# Editing a minibinder against a peptidyl-prolyl cis-trans isomerase

Our target is a peptidyl-prolyl cis-trans isomerase.

Target sequence: MSDANDEVAVFETDAGRMVAEFWPDVAPKTVENFKKLAGEGFYDGTAFHRVVKNFMIQGGDPLTKDPEEEHRWGTGDPGYKIDAEFNDREHVRGVLSMARASDPDSAGSQFFICLDVAGFLDGQYTGFGQLIDGDDTLGKIGDCETNHGGGGEKSRPVERQGVNSISIVPRAEAGVE

Starting binder: MTRRERRKEEFKRLFIALAPDNEEEIERLDVEDIEDEEEMRAYLSQFLPGVNIELVLLAYRSI

A model of the two together, with the target as the first chain:
């Protein structure tokens, strides 16, 4: 029997493994959406396409599965949007939160993981979980070499930061202490 | 360290993260020398594209 509080996300990335717990008490629909997408294989083969040193790494765009679509990376979604679930959890290193446009109710599949404290996001973005393992992997991705891409921001990884899979498993099966 | 001091540090870290080639100039910025959000927007436009201006303004407003 699984419980939303008992399930975790296991990220298998080119840089290594990360494990995240969720906060279904404060972001229930956001957590359910993430788990649904992960369980369907929606995130498998995506990449962290935007890495801003000392701030965050961003992924979850289905367009990143296709290198020929690089000019569109950052614009992909699952075909729908979900409402914001702003809450009192703080954005600190390792927190998972939903990317969005200017409309607070525009999140879909893209998410970011904080590399450092970003208190200005608190109450403005839906934090929905945090890493419980793989901080070294987060650091490897966050320290990767980046260039400006086509957008002017120095955030496009020079070497692909691939997400091979995101699996939803009971916490006991994640191999964390 | 006070809340205001922490928010100023977070503002500068974000600004530098988004405009790393300008780190030395940004380090010398005294946020208190900027009178309001409109002036900050104009200043930021020298370094950042529009979407990142709004993110950094969010950090400025949190100070």
């Amino acid at each position: 029997m699984s419980d939303a509080n008992d399930e975790v996300a296991v990220f298998e990335t080119d840089a290594g493994r990360m494990v995240a717990e969720f906060w279904p008490d404060v972001a229930p629909k956001t957590v359910e959406n993430f788990k649904k997408l992960a369980g369907e294989g929606f995130y498998d083969g995506t990449a962290f396409h935007r890495v801003v040193k000392n701030f965050m790494i961003q992924g979850g765009d289905p367009l990143t599965k296709d290198p020929e679509e690089e000019h569109r990376w950052g614009t992909g979604d699952p075909g729908y949007k979900i409402d914001a679930e702003f809450n009192d959890r703080e954005h600190v290193r390792g927190v998972l939160s939903m990317a969005r446009a200017s409309d607070p109710d525009s999140a879909g599949s893209q998410f970011f993981i904080c590399l450092d404290v970003a208190g200005f996001l608190d109450g403005q973005y839906t934090g929905f979980g945090q890493l419980i393992d793989g901080d070294d992997t987060l650091g490897k991705i966050g320290d990767c070499e980046t260039n400006h891409g086509g957008g002017g921001e120095k955030s496009r990884p020079v070497e692909r930061q691939g997400v091979n899979s995101i699996s939803i498993v009971p916490r006991a099966e994640a191999g964390v202490e | 360290m006070t809340r205001r001091e922490r928010r100023k540090e977070e503002f500068k870290r974000l600004f530098i993260a988004l405009a790393p080639d300008n780190e030395e100039e940004i380090e010398r910025l005294d946020v208190e020398d900027i009178e309001d959000e409109e002036e900050m927007r104009a200043y930021l436009s020298q370094f950042l594209p529009g979407v990142n201006i709004e993110l950094v303004l969010l950090a400025y407003r949190s100070i």

Every structure here, and every verdict on binding, is computed rather than measured.

## 1. R7N, N52D, L58V

We begin with R7N, N52D and L58V. The predicted hold on the target is looser, so we keep the starting binder as our working design. In helix 4, N52 hydrogen-bonds to target E153. Aspartate makes a salt bridge with target R50, but brings like charge near E153, a possible cost. Meanwhile, N7 loses arginine's contact with target G119, V58 shifts from target Q124 to F120, and binder S62 leaves F120.

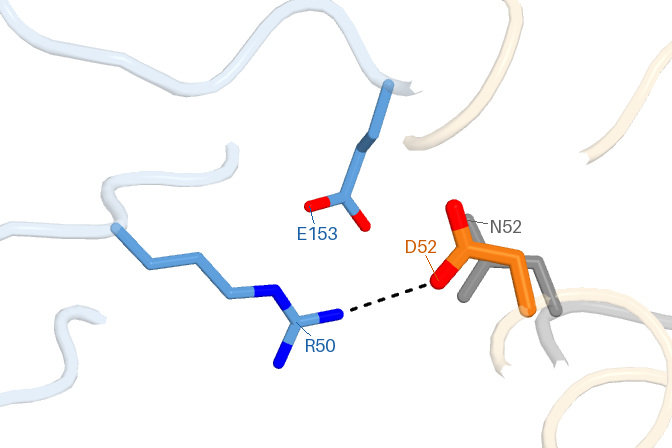
N52D near target R50 and E153, with the old side chain gray, the new one orange and target residues blue. Only one of the repeated predictions is pictured each time, with dashes for its possible hydrogen bonds; the text goes by what most predictions agree on, which may be fewer bonds.

## 2. E10S, L55E

In simulations, the E10S, L55E variant is predicted to bind far less favorably, with no reliable placement on the target. E10, in helix 1, normally hydrogen-bonds to the backbone of target G119, and serine may be too short. L55, in helix 4, rests against target F55 and F120, where burying a charge is probably costly.

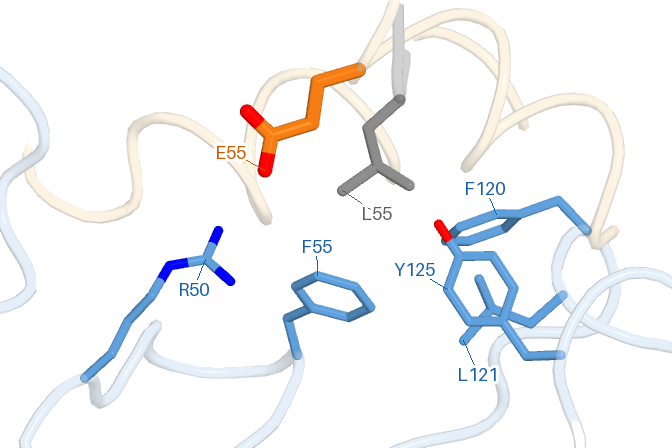
L55E laid onto the earlier design's pose, with target R50, F55, F120, L121 and Y125.

## 3. L14I, N52F, L55I

So here's the deal with L14I, N52F and L55I: predicted binding is much worse, and the pose is uncertain. Both leucines meet target F55 and F120. Isoleucine is equally greasy but branches nearer the backbone, so shape may matter. Phenylalanine also cannot make N52's hydrogen bond.

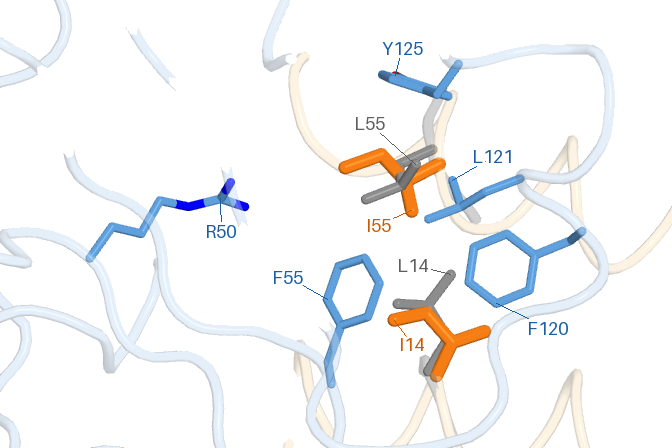
L55I and L14I with target R50, F55, F120, L121 and Y125.

## 4. L18F, L58R, S62V

Next come L18F, L58R and S62V. The modelled hold is far looser, with no dependable pose. L18, in helix 1, sits against target V52 and E153, where a ring may fit poorly. In helix 4, we also put charge beside target Q124 and a branched side chain beside F120.

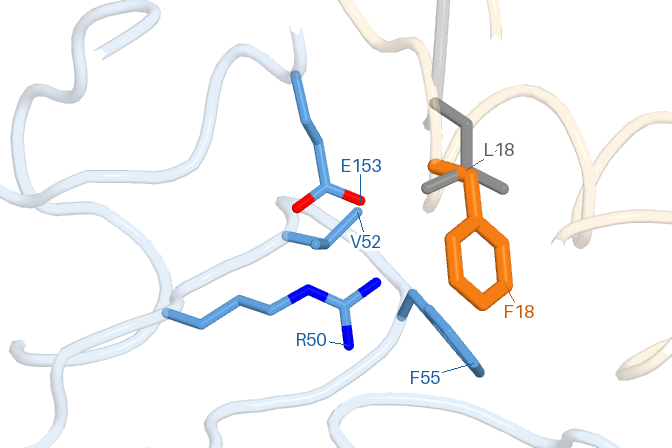
L18F laid onto the earlier design's pose, with target R50, V52, F55 and E153.

## 5. R7K, L14F, S62D

With R7K, L14F and S62D, the variant is predicted to bind less favorably than the working design. F14 still meets target F55 and F120, and D62 still meets F120. But K7 loses target G119, binder E10 loses its hydrogen bond there, and binder L55 loses F120. Perhaps the larger ring nudges its neighbors away.

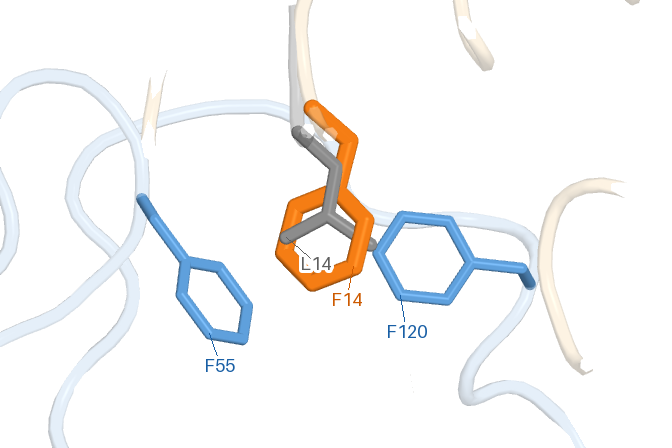
L14F with target F55 and F120.

## 6. E9R, E35A, V51E

What about E9R, E35A and V51E? This variant is predicted to bind better, and becomes our working design. These positions lie in helix 1, a loop and helix 4, and none steadily touches the target before or after. Binder R13 even loses its hydrogen bond to target V117's backbone, and S62 leaves target F120. The contacts don't explain the gain.

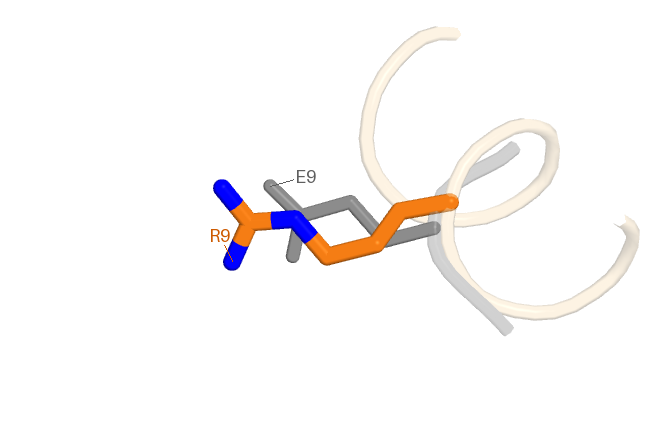
E9R, with no target residue close enough to be drawn.

## 7. N52R, L58V, A59I

Now we make N52R, L58V and A59I. The predicted grip is much looser, and the pose is unresolved. Arginine might pair with target E153, but would also approach the positive target R50. A59 lies against target F120, where isoleucine may be too bulky, and valine shortens the side chain that reaches target Q124.

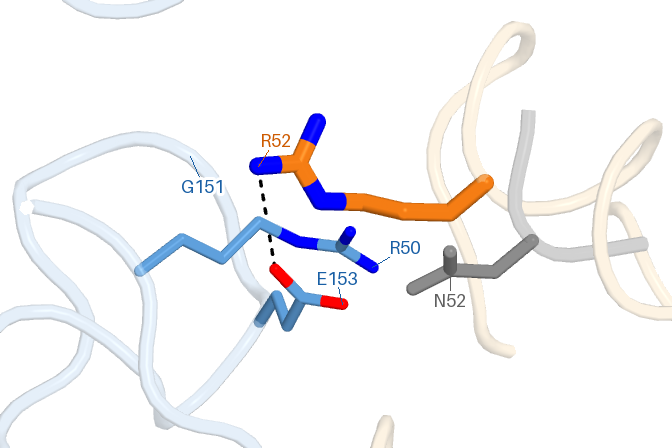
N52R with target R50, G151 and E153.

## 8. L18Y, L58M

The L18Y, L58M variant is computed to bind far less favorably. Yet Y18 keeps target V52 and E153, adds F55 and hydrogen-bonds to R50. M58 keeps target Q124 and adds Y125, while binder S62 regains F120. These contacts don't account for the loss, so touching more of the target is no guarantee.

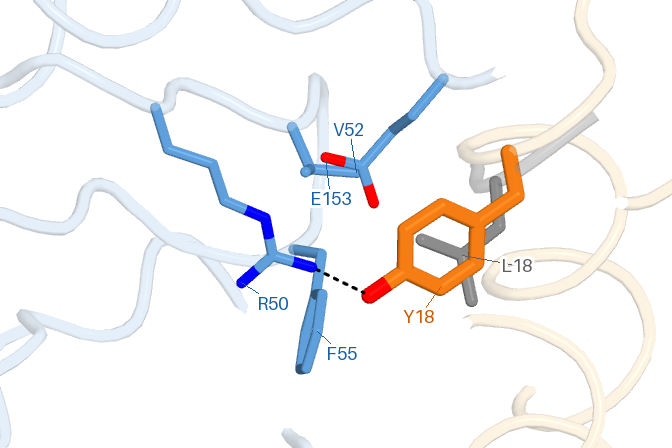
L18Y with target R50, V52, F55 and E153.

## 9. E10F, L14W, A17G

Here's the story with E10F, L14W and A17G: expected binding is much worse, with no trustworthy pose. All are in helix 1. E10 only grazes target V117, G119 and F120 at this point, and A17 brushes V52, K53 and F55. Tryptophan may overfill L14's place against target F55 and F120, though we can't separate the edits.

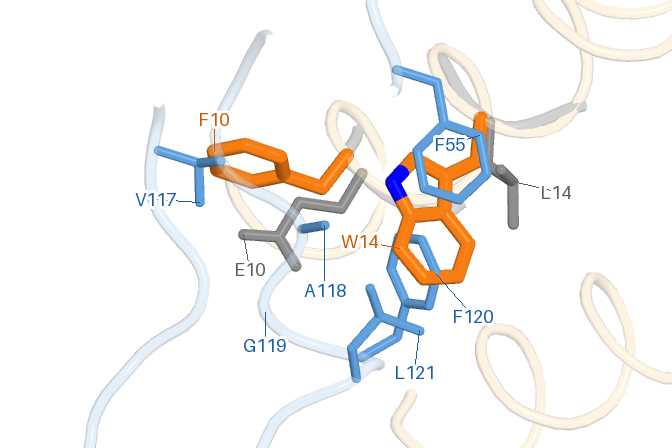
L14W and E10F laid onto the earlier design's pose, with target F55 and V117 through L121.

## 10. L18T, D21K

We try L18T and D21K. The computed hold is far looser, and placement is uncertain. Threonine, smaller and more polar, probably covers target V52 less well than leucine. D21K reverses the charge of a loop residue that lightly touches target H148.

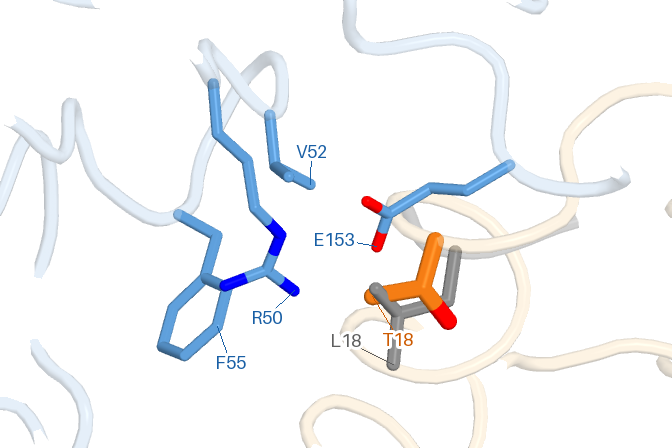
L18T with target R50, V52, F55 and E153.

## 11. E10K, L55V

In simulations, the E10K, L55V variant is expected to bind much less favorably, without a settled pose. Valine stays hydrophobic, but may not reach target F55 and F120 as leucine does. Lysine, meanwhile, flips the charge beside target G119.

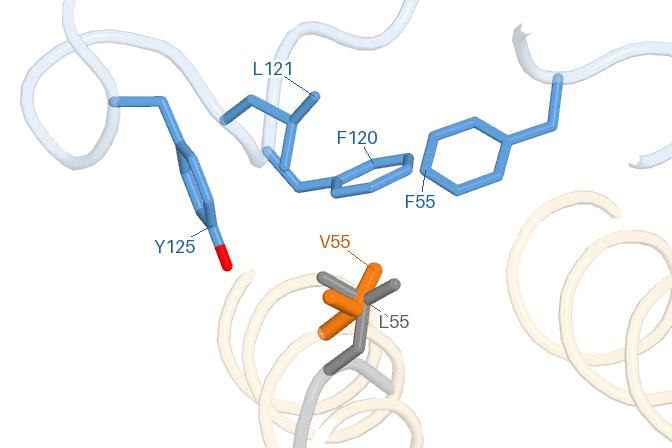
L55V with target F55, F120, L121 and Y125.

## 12. R7Y, N52W, L55F

And R7Y, N52W and L55F? Predicted binding is far worse, and no clear pose emerges. R7 only skims target G119 and F120, but the other rings replace the asparagine bonded to target E153 and the leucine against F55 and F120. Crowding is a plausible explanation.

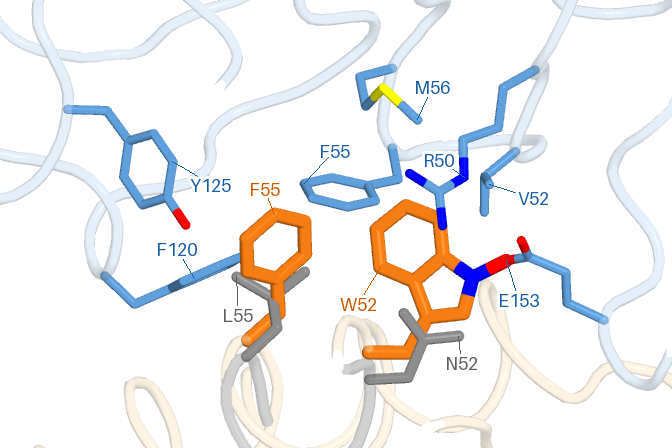
N52W and L55F with target R50, V52, F55, M56, F120, Y125 and E153.

## 13. R28E, L55V, L58R

Our next edits are R28E, L55V and L58R. The modelled grip is much looser, with the pose in doubt. R28, in helix 2, has no lasting target contact, so suspicion falls on the leucines, one shortened beside target F55 and F120, the other made positive beside Q124. Both edits also appear in earlier designs that lose their pose.

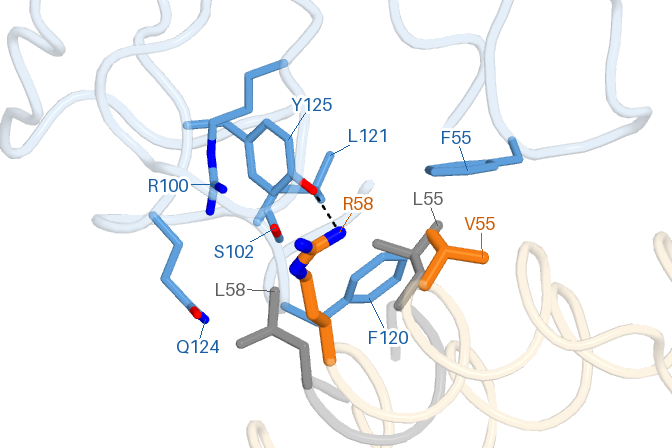
L58R and L55V with target F55, R100, S102, F120, L121, Q124 and Y125.

## 14. A17G, P49K

In simulations, the A17G, P49K variant is predicted to bind more favorably than the working design, and we carry both edits forward. Loop position 49 makes no steady target contact either way. Position 17 still brushes target V52 and K53, but trades F55 for N54. Binder R13 gains a hydrogen bond to target N54, and E10 settles against V117 and F120.

Losing a methyl group may let helix 1 sit closer. Still, P49K could contribute, and A17G does not rescue design 9.

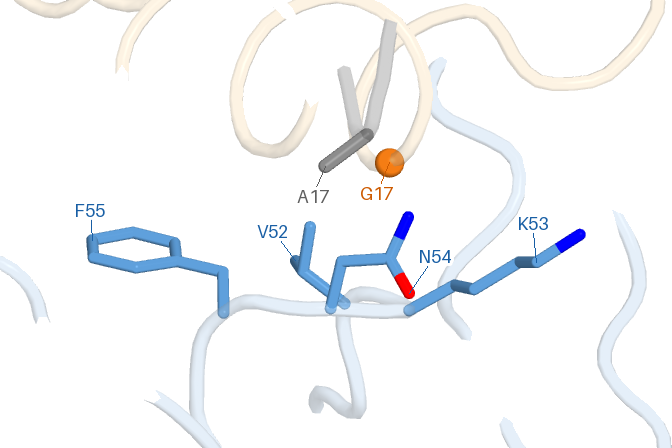
A17G with target V52, K53, N54 and F55.

## 15. G17A, I34F, N52A

Here's the deal with G17A, I34F and N52A: predicted binding is far worse. With alanine back at 17, the new E10 and R13 contacts disappear, which fits the idea of a close approach. But N52A also removes hydrogen bonds to target R50 and E153, so glycine's role isn't isolated. Loop position 34 stays out of steady contact.

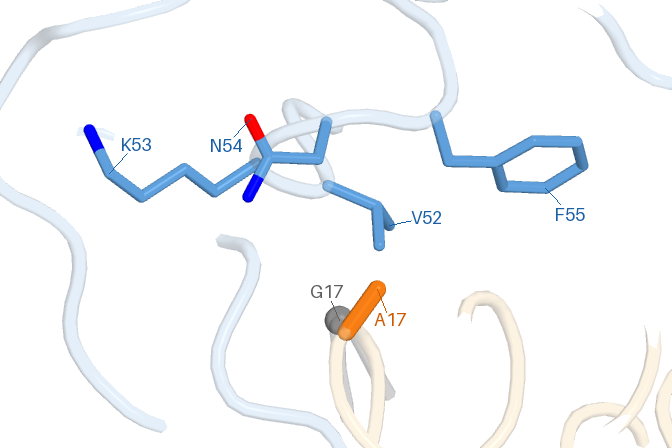
G17A with target V52, K53, N54 and F55.

## 16. R13Y, N52Y

Take R13Y and N52Y. The predicted hold is far looser, with no convincing pose. R13 hydrogen-bonds to target N54 and forms a salt bridge with D116, which neutral tyrosine cannot do. At 52, the ring probably fits poorly where a small amide links target R50 and E153.

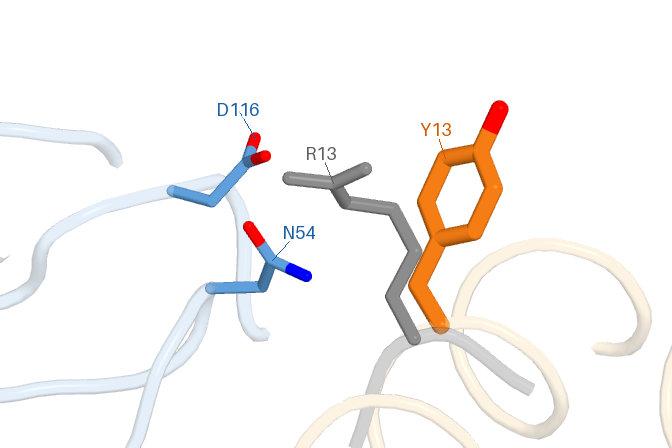
R13Y with target N54 and D116.

## What this target wants

The best overall is design 14, carrying E9R, A17G, E35A, P49K and V51E. It is predicted to bind far better than the start, with a confidently modelled interface.

Final binder: MTRRERRKREFKRLFIGLAPDNEEEIERLDVEDIADEEEMRAYLSQFLKGENIELVLLAYRSI

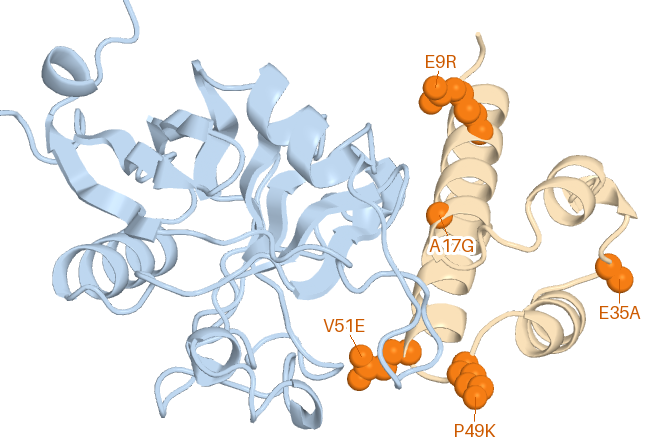
The whole final complex, with the target pale blue, the binder pale orange and side chains that differ from the start as orange spheres.

The predictions favor a hydrophobic center: binder L14 and L55 against target F55 and F120, L18 against V52, and L58, small A59 and S62 around F120.

Around that center, they favor matched polar side chains. Binder N52 hydrogen-bonds to target R50 and E153, E10 to G119's backbone, and R13 to N54. In the final model, binder R9 and R13 pair with target D116, D21 with K154, and E23 with K53. Glycine at 17 appears to leave helpful room.

What should we avoid? Every design that replaces those leucines or N52 is predicted to bind worse, whether it adds rings, charge or only a new shape. Edits always come in groups, so individual blame remains an inference. But both predicted gains leave the center intact and edit positions that touch the target lightly, if at all.